# Editing a nanobody against a VapC family toxin

The surface this nanobody covers combines an exposed strand, a hydrophobic patch and several arginines. It belongs to the target, a type II toxin-antitoxin system VapC family toxin from a Gemmatimonadales bacterium. Every structure and outcome here is computed, and none has been measured.

Target sequence: MLPGGAGGRTPSASAREHGSRGTSDESGAARDSHAPPEASEAHRTRYAGTGRSGTLSGRPRRVSAAYVDTSAIVSITFVEAGADEIVRRLRGCRDLMSSNLLEAELRSVCAREGKPFPGDLVSGFSWVQPNRPLSAEMRTALRAGYLRGADLWHVACALYVARRPSDVSFITLDERQAEVAAALNFRIA

Starting nanobody: QVQLVESGGGSVQAGGSLRLSCAASGSTLSDYDMAWFRQAPGKGREGVAVIGPGVISKDAVKGRFTISQDNAKNTLYLQMNSLKPEDTAMYYCAADDYDGSPLFSWDSSDWDYWGQGTQVTVSS

A model of the two together, with the target as the first chain:
Amino acid sequence: MLPGGAGGRTPSASAREHGSRGTSDESGAARDSHAPPEASEAHRTRYAGTGRSGTLSGRPRRVSAAYVDTSAIVSITFVEAGADEIVRRLRGCRDLMSSNLLEAELRSVCAREGKPFPGDLVSGFSWVQPNRPLSAEMRTALRAGYLRGADLWHVACALYVARRPSDVSFITLDERQAEVAAALNFRIA
Amino acid sequence: QVQLVESGGGSVQAGGSLRLSCAASGSTLSDYDMAWFRQAPGKGREGVAVIGPGVISKDAVKGRFTISQDNAKNTLYLQMNSLKPEDTAMYYCAADDYDGSPLFSWDSSDWDYWGQGTQVTVSS
């Protein structure tokens, strides 16, 4: 996994790395995709060529997936302004993901402020693990607007995993990052 | 349409490694999102890792398991390192047709095609 080694900056420009205290629900996936219940898992492989794709009138399976920027988790950890709204958004998303840079940024901020790492807060996350350089994603993100390296890495990871950005929420407290993500058609609200 | 056959399971001591394979036939792996799931005795199936447009893994296997695929061999892999007794489970390969669906789901009911499974047993 490529660490986001862009100069050791704190996460997102608007995040305060201290003073936040968050009680966050780890957002165990609230499973209710309305996936068609007619699909019995036990028999799908035995009937190769039968899929449930399209059986629900094209209803998206992952409208509640989110890529979470470090600033969002920092706001909860340190109880910053905006944290309550972030908690609500995380609880409304079934699948939460980030990259290992979030861990590095959060551990760094917690160490500086003398606060233990809030492992339970991210224990339900899925982790994006690039198996190639994300240079193309970085160029795409920078065409939509300037981002400093750590913020750029997070947006590039979101682009890397999103077949269509409109199927993925991008959750951040950084206004510049949110503007770039919106321009790339991620869901921001 | 796609048939999936897992192999590579077995018994290993804690700290050891195994590599699981999932051979696909009837269709090309690159036409699907691919995943590994696992099921411990008495538990439901849980996701392990996914290759869709990108690679994503669950927190529990972060840094220890690596999903990959070889399109020339039409085979999906799970490299499992630093194995723990809690990794003991039946491991399943799964495929999903990505006809406009989101990038992945950890809900096993959202996956269309499954292999028969391969048992991994990790002794302390």
């Amino acid at each position: 996994m490529l660490p986001g080694g862009a100069g050791g900056r704190t996460p997102s420009a608007s995040a305060r790395e201290h003073g936040s205290r968050g009680t966050s629900d780890e957002s165990g996936a609230a499973r209710d995709s309305h996936a068609p219940p007619e699909a019995s898992e036990a028999h799908r492989t035995r009937y190769a060529g039968t899929g449930r794709s399209g059986t629900l009138s094209g209803r998206p399976r992952r409208v509640s997936a989110a890529y979470v920027d470090t600033s969002a988790i920092v706001s909860i950890t340190f109880v910053e302004a905006g944290a309550d709204e972030i908690v609500r958004r995380l609880r409304g998303c079934r699948d939460l993901m980030s990259s290992n840079l979030l861990e590095a940024e959060l551990r760094s901020v917690c160490a500086r402020e003398g606060k233990p790492f809030p492992g339970d807060l991210v224990s339900g996350f899925s982790w994006v693990q690039p198996n190639r350089p994300l240079s193309a994603e970085m160029r795409t993100a920078l065409r939509a607007g300037y981002l400093r390296g750590a913020d750029l890495w997070h947006v590039a990871c979101a682009l890397y995993v999103a077949r269509r950005p409109s199927d993925v929420s991008f959750i951040t407290l950084d206004e510049r990052q949110a503007e770039v993500a919106a321009a790339l058609n991620f869901r921001i609200a | 349409q796609v048939q999936l056959v897992e192999s590579g399971g077995g018994s290993v001591q804690a700290g050891g490694s195994l590599r699981l394979s999932c051979a696909a036939s009837g269709s090309t792996l690159s036409d699907y999102d691919m995943a590994w799931f696992r099921q411990a005795p008495g538990k439901g199936r849980e996701g392990v890792a996914v290759i869709g447009p990108g690679v994503i893994s669950k927190d529990a296997v972060k840094g220890r398991f690596t999903i990959s695929q070889d399109n020339a061999k039409n085979t999906l892999y799970l490299q499992m390192n630093s194995l723990k007794p809690e990794d003991t489970a039946m491991y399943y390969c799964a495929a999903d047709d990505y006809d406009g669906s989101p990038l992945f789901s950890w809900d096993s009911s959202d996956w269309d095609y499954w292999g028969q499974g391969t048992q991994v047993t990790v002794s302390s």

Numbering runs sequentially along each chain, not by an antibody scheme. At the start, the binder's CDR2 loop pairs backbone to backbone with target Phe125, Trp127 and Gln129, while CDR3 reaches target Arg61, Arg62, Met97 and Val161. Each step edits the parent, the best design so far.

## Step 1: P102L

What happens when a rigid CDR3 proline becomes leucine?

Result: P102L is strongly disfavored by the calculation. Pro102 rests against target Arg62, whereas leucine meets target Ala65, Met97 and Val161 and makes a backbone hydrogen bond to Arg163. These contacts belong to a different pose, which suggests that proline helps shape the loop.

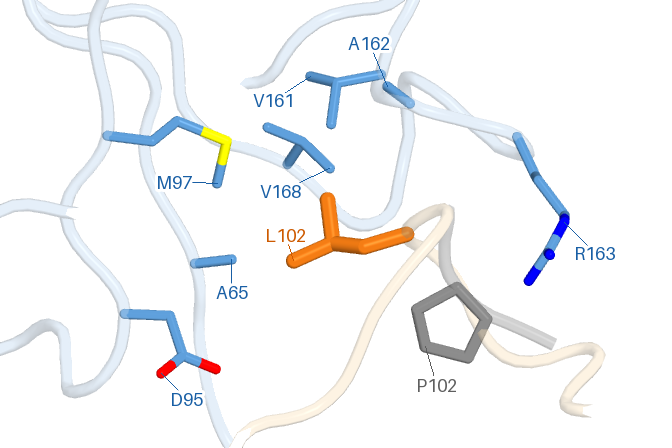
P102L, with the old side chain gray, the new one orange and target residues, including Ala65, Met97, Val161 and Arg163, blue. These views use one predicted model apiece and draw its polar contacts as dashes; the text goes by what most predictions agree on, which may be fewer bonds.

## Step 2: P53G

Can glycine stand in for the proline in CDR2?

Result: By the score, P53G is inferior. Pro53 lies against target Val161 and Arg163, which glycine only grazes. The edit probably costs both packing and loop stiffness.

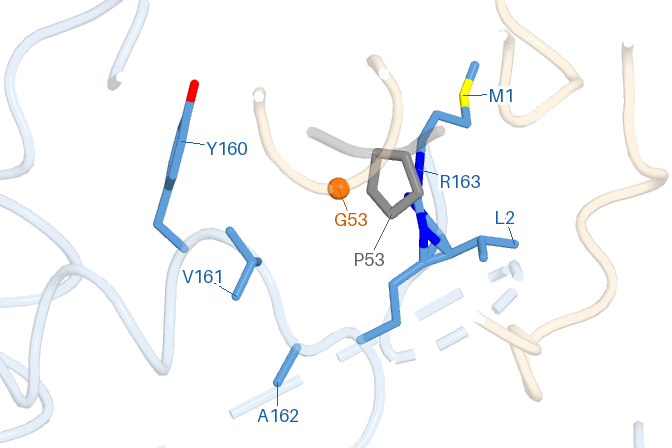
P53G near target Tyr160, Val161 and Arg163.

## Step 3: G54T

How does threonine fare in place of the neighboring glycine?

Result: The calculation strongly disfavors G54T. Gly54 brushes target Tyr160 and Val161, but the variant cannot be placed reliably, so there are no new contacts to compare. A branched side chain may not fit this turn.

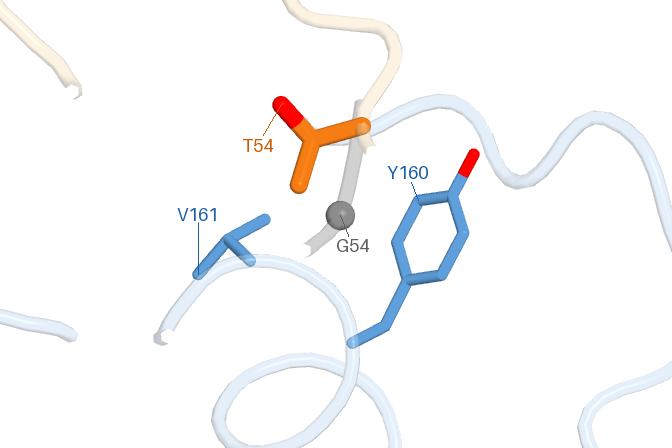
G54T with target Tyr160 and Val161.

## Step 4: D112V

What if an acidic residue late in CDR3 turns hydrophobic?

Result: D112V is about level with the parent, which stays. Asp112 skims target Arg44 and Arg61, and valine skims Arg52 in a shifted pose. Such faint contacts seem to contribute little.

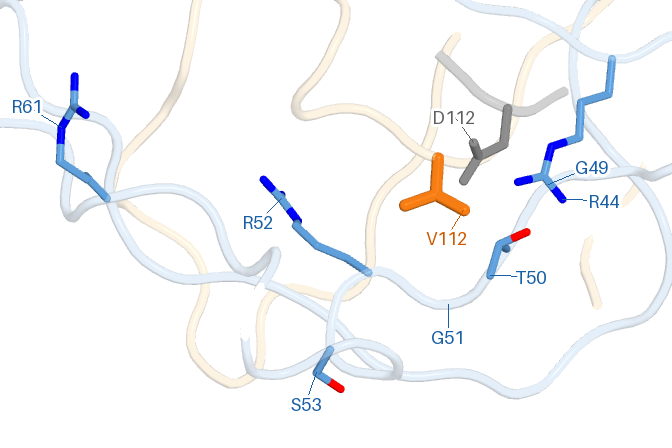
D112V with target Arg44, Arg52 and Arg61.

## Step 5: Y113F

Does the hydroxyl of binder Tyr113 matter?

Result: Y113F leaves the score essentially unchanged and is not kept. Neither ring makes lasting contact with the target from this end of CDR3.

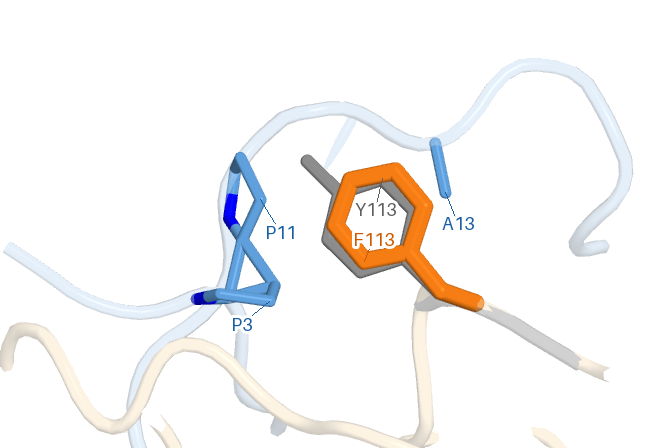
Y113F with target Pro3, Pro11 and Ala13, the old binder overlaid on the new pose.

## Step 6: P53V

Can valine, similar in size to proline, serve at binder position 53?

Result: P53V is far inferior by the score. Valine keeps the packing against target Arg163 but loses Val161, although binder Leu103 picks up target Met97. Proline's ring shape may matter more than hydrophobic bulk.

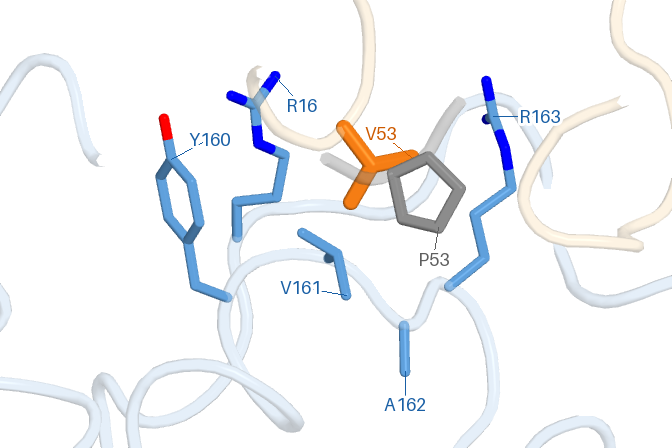
P53V near target Tyr160, Val161 and Arg163.

## Step 7: G52R and S101A

What follows from adding an arginine to CDR2 while removing a hydroxyl from CDR3?

Result: The pair is heavily disfavored by the calculation. Gly52 hardly reaches target Arg163, while arginine brings a like charge close to it. Ala101 lacks serine's contact with target Arg61, and binder Phe104 leaves target Asp95 and Met97. Repulsion is a plausible cause, but the edits are not tested separately.

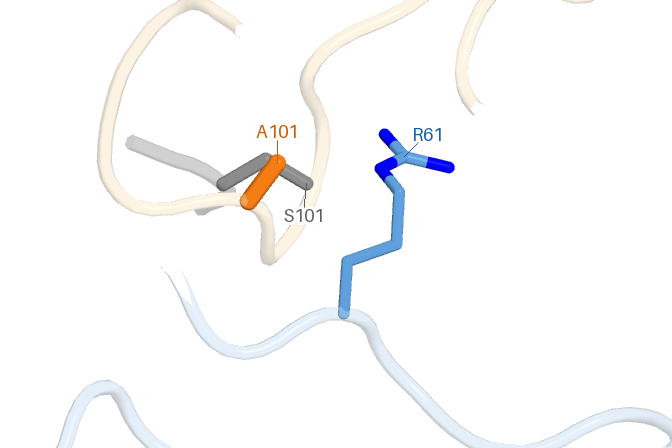
S101A with target Arg61.

## Step 8: P53W and Y113Q

How does a large ring at binder position 53 do alongside glutamine at 113?

Result: The score rates this design far inferior. Tryptophan, like valine, touches target Arg163 without Val161, and position 113 still has no stable partner. The earlier steps point to the lost proline, though Y113Q may contribute.

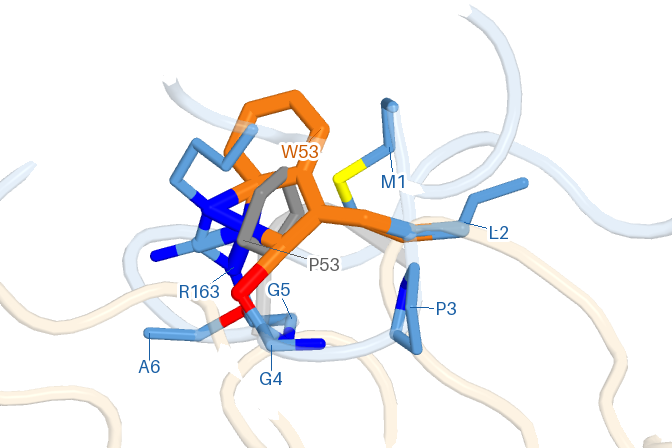
P53W with target Arg163 and the target's N-terminal residues.

## Step 9: S105A

What does trimming CDR3's Ser105 to alanine do?

Result: The calculation has no real preference, so the parent remains. Serine's packing against target Arg62 gives way to a glancing contact with Asp95. Binder Lys62 gains a hydrogen bond to target Asn100, perhaps offsetting packing lost in CDR3.

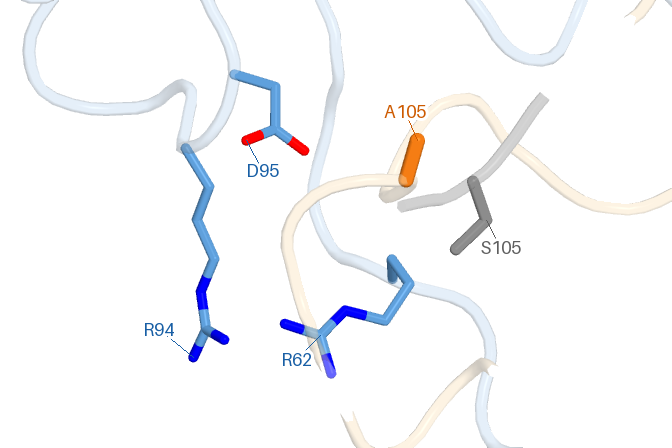
S105A with target Arg62, Arg94 and Asp95.

## Step 10: S105D and S109Q

What about aspartate at that position, with glutamine farther along CDR3?

Result: The pair roughly ties with the parent and is set aside. Asp105 trades contact with target Arg62 for a salt bridge to Arg94, while position 109 has no steady contact either way. A new salt bridge need not improve a design.

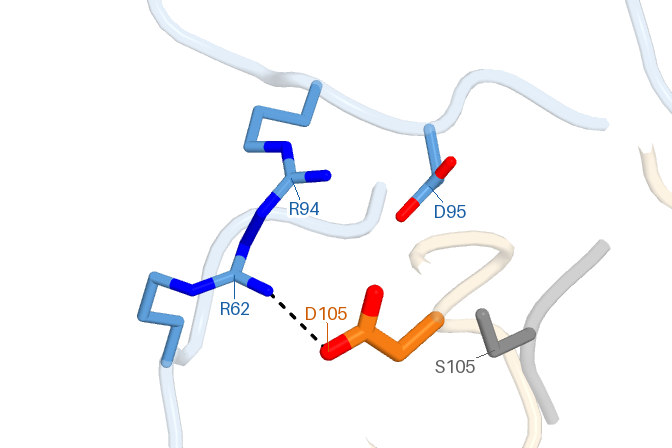
S105D with target Arg62, Arg94 and Asp95.

## Step 11: D33Q and P102K

What happens when CDR1 loses a negative charge and CDR3 gains a positive one?

Result: Together the edits are disfavored by the calculation. Gln33 gives up aspartate's salt bridge to target Arg163, and Lys102 loses proline's contact with target Arg62. Either loss could be responsible, and a more positive binder may suit these arginines poorly.

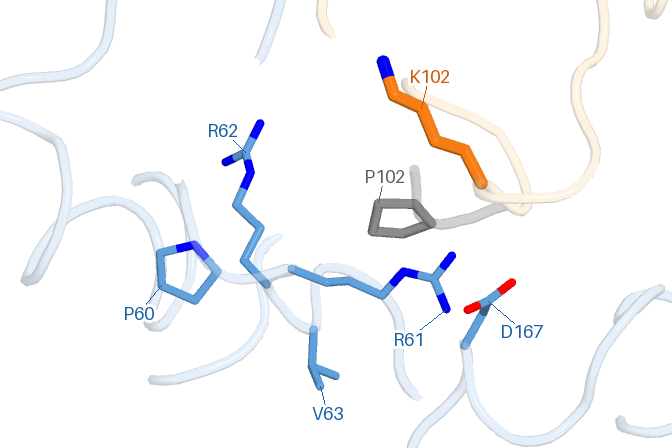
P102K with target Arg61, Arg62 and Asp167.

## Step 12: S108D

Does an extra negative charge in CDR3 make a difference?

Result: S108D scores much like the parent and is not retained. Neither serine nor aspartate engages the target steadily, although binder Trp106 gains contact with target Asp95 as the pose shifts.

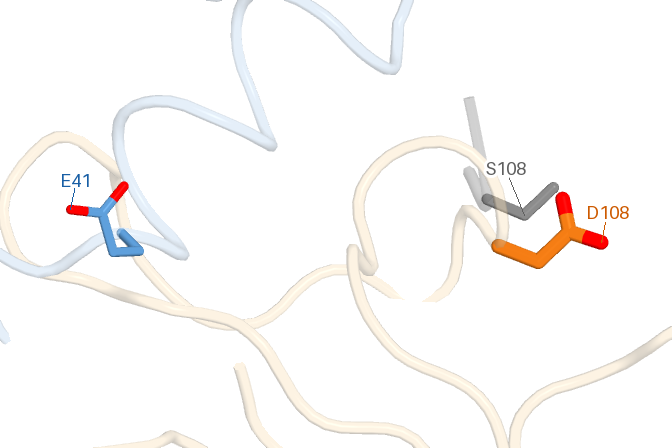
S108D with target Glu41.

## Step 13: Y98S

How does the design respond when a CDR3 tyrosine shrinks to serine?

Result: Y98S is favored by the calculation and becomes the parent. Tyr98 leans on target Arg163, which serine only brushes, so the contacts do not explain the gain. The smaller residue may let the loop settle differently. Binder Ser101 also leaves target Arg61, but that happens in neutral and disfavored steps too.

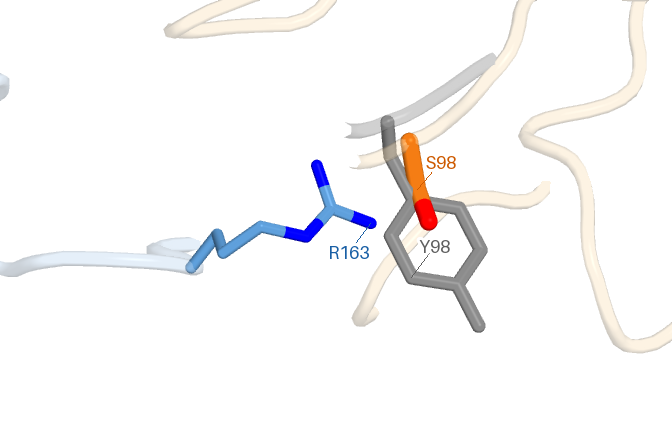
Y98S with target Arg163, the old binder overlaid on the new pose.

## Step 14: S57V and L103V

What do two valines do, one in CDR2 and one in CDR3?

Result: The pair is superior by the score, and both edits join Y98S in the parent. Val57 keeps the backbone bond to target Trp127 and packs against Gln129, where serine made a hydrogen bond. Leu103 touches target Ala65 in the previous parent, whereas Val103 nestles among target Met97, Val161 and Val168. Binder Gly100 also regains a backbone hydrogen bond to target Arg164.

Valine suits both extended strands and compact hydrophobic sites, so either edit, or both, could account for the gain.

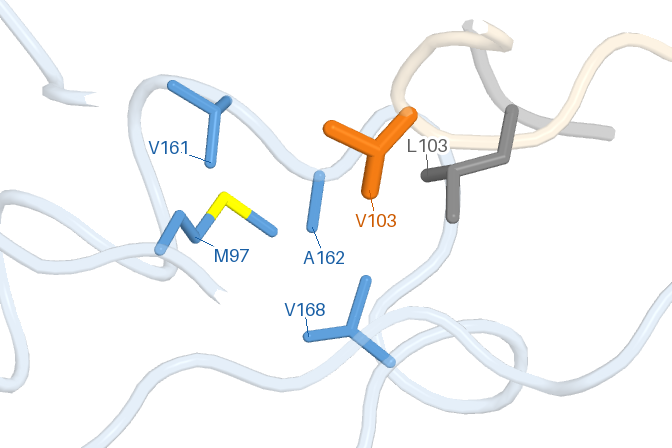
L103V with target Met97, Val161 and Val168, the old binder overlaid on the new pose.

## Step 15: G54I

In this parent, can binder position 54 take isoleucine?

Result: G54I is sharply disfavored by the calculation. Gly54 now shares a backbone hydrogen bond with target Tyr160, and isoleucine replaces it with packing. Binder Pro53 also comes away from target Val161 and Arg163. As with threonine, the likely reason is that the turn needs glycine's small size or backbone freedom.

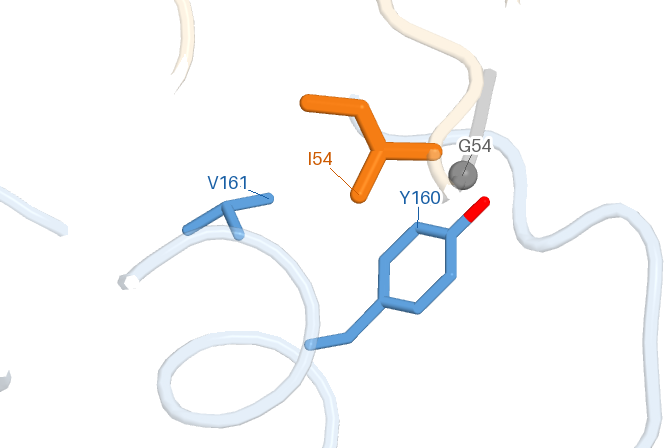
G54I with target Tyr160 and Val161, the old binder overlaid on the new pose.

## Step 16: G100T

What if threonine replaces a glycine in CDR3 instead?

Result: The score hardly moves, and the parent stands. Thr100 loses glycine's backbone bond to target Arg164 and finds no lasting substitute, so that bond appears dispensable.

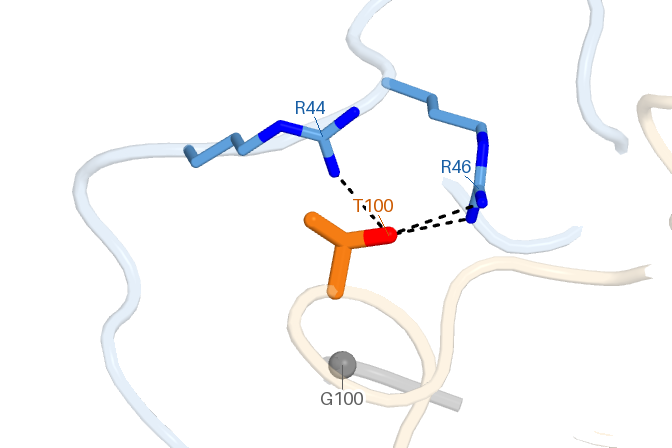
G100T with target Arg44 and Arg46, the old binder overlaid on the new pose.

## Step 17: F104W

How does a larger aromatic ring fare at binder position 104?

Result: F104W is about even with the parent and is not adopted. Phenylalanine contacts target Asp95 and Met97, while tryptophan contacts Ala65 and Met97. Either ring seems able to cover the methionine.

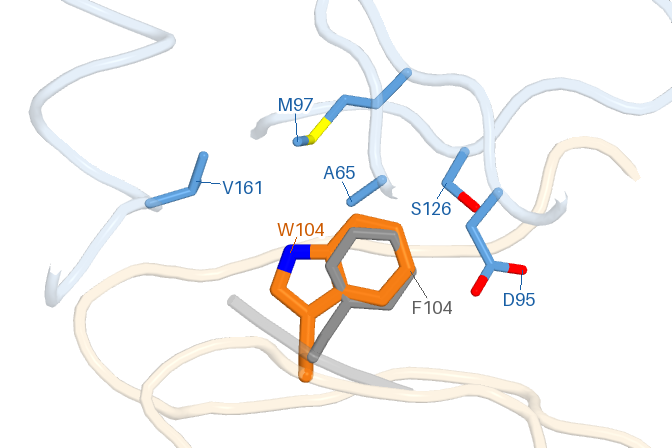
F104W with target Ala65, Asp95 and Met97, the old binder overlaid on the new pose.

## What this target wants from a binder

The best design carries Y98S, S57V and L103V. It is far superior to the start by the score, and its interface is predicted with confidence.

Final nanobody: QVQLVESGGGSVQAGGSLRLSCAASGSTLSDYDMAWFRQAPGKGREGVAVIGPGVIVKDAVKGRFTISQDNAKNTLYLQMNSLKPEDTAMYYCAADDSDGSPVFSWDSSDWDYWGQGTQVTVSS

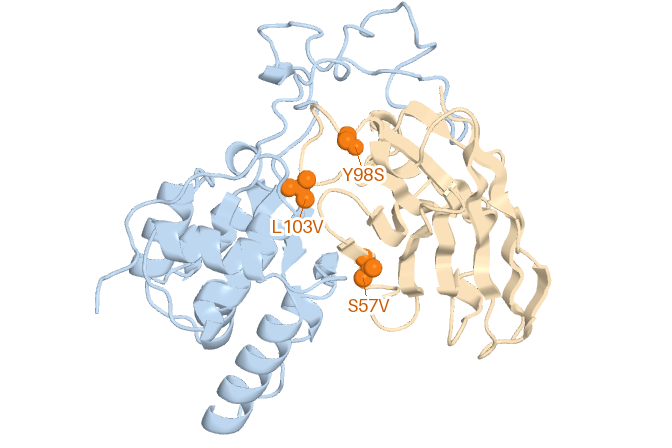
The final complex, with the target pale blue, the binder pale orange and the side chains that differ from the start as orange spheres.

The predictions favor a CDR2 that pairs with the target's backbone: binder Gly54, Val55, Val57 and Asp59 bond to target Tyr160, Gln129, Trp127 and Phe125, respectively. Proline at binder position 53 and glycine at 54 are preferred over every replacement tried. Modelled salt bridges flank this region, joining binder Asp33 to target Arg163 and binder Lys62 to target Glu103.

In CDR3, the predictions favor a small serine at 98 and proline at 102, which ends up against target Asp167. Compact Val103, tested only together with Val57, fills the patch formed by target Met97, Val161 and Val168. An aromatic ring at binder position 104 also covers that methionine, and binder Trp106 holds target Ser126.

The calculations argue against replacing either proline or putting a branched side chain at binder position 54. Less certainly, because the edits come in pairs, they warn against adding positive charge or removing negative charge near target Arg163. The edits tried at binder positions 100, 105, 108, 109, 112 and 113 bring no predicted gain.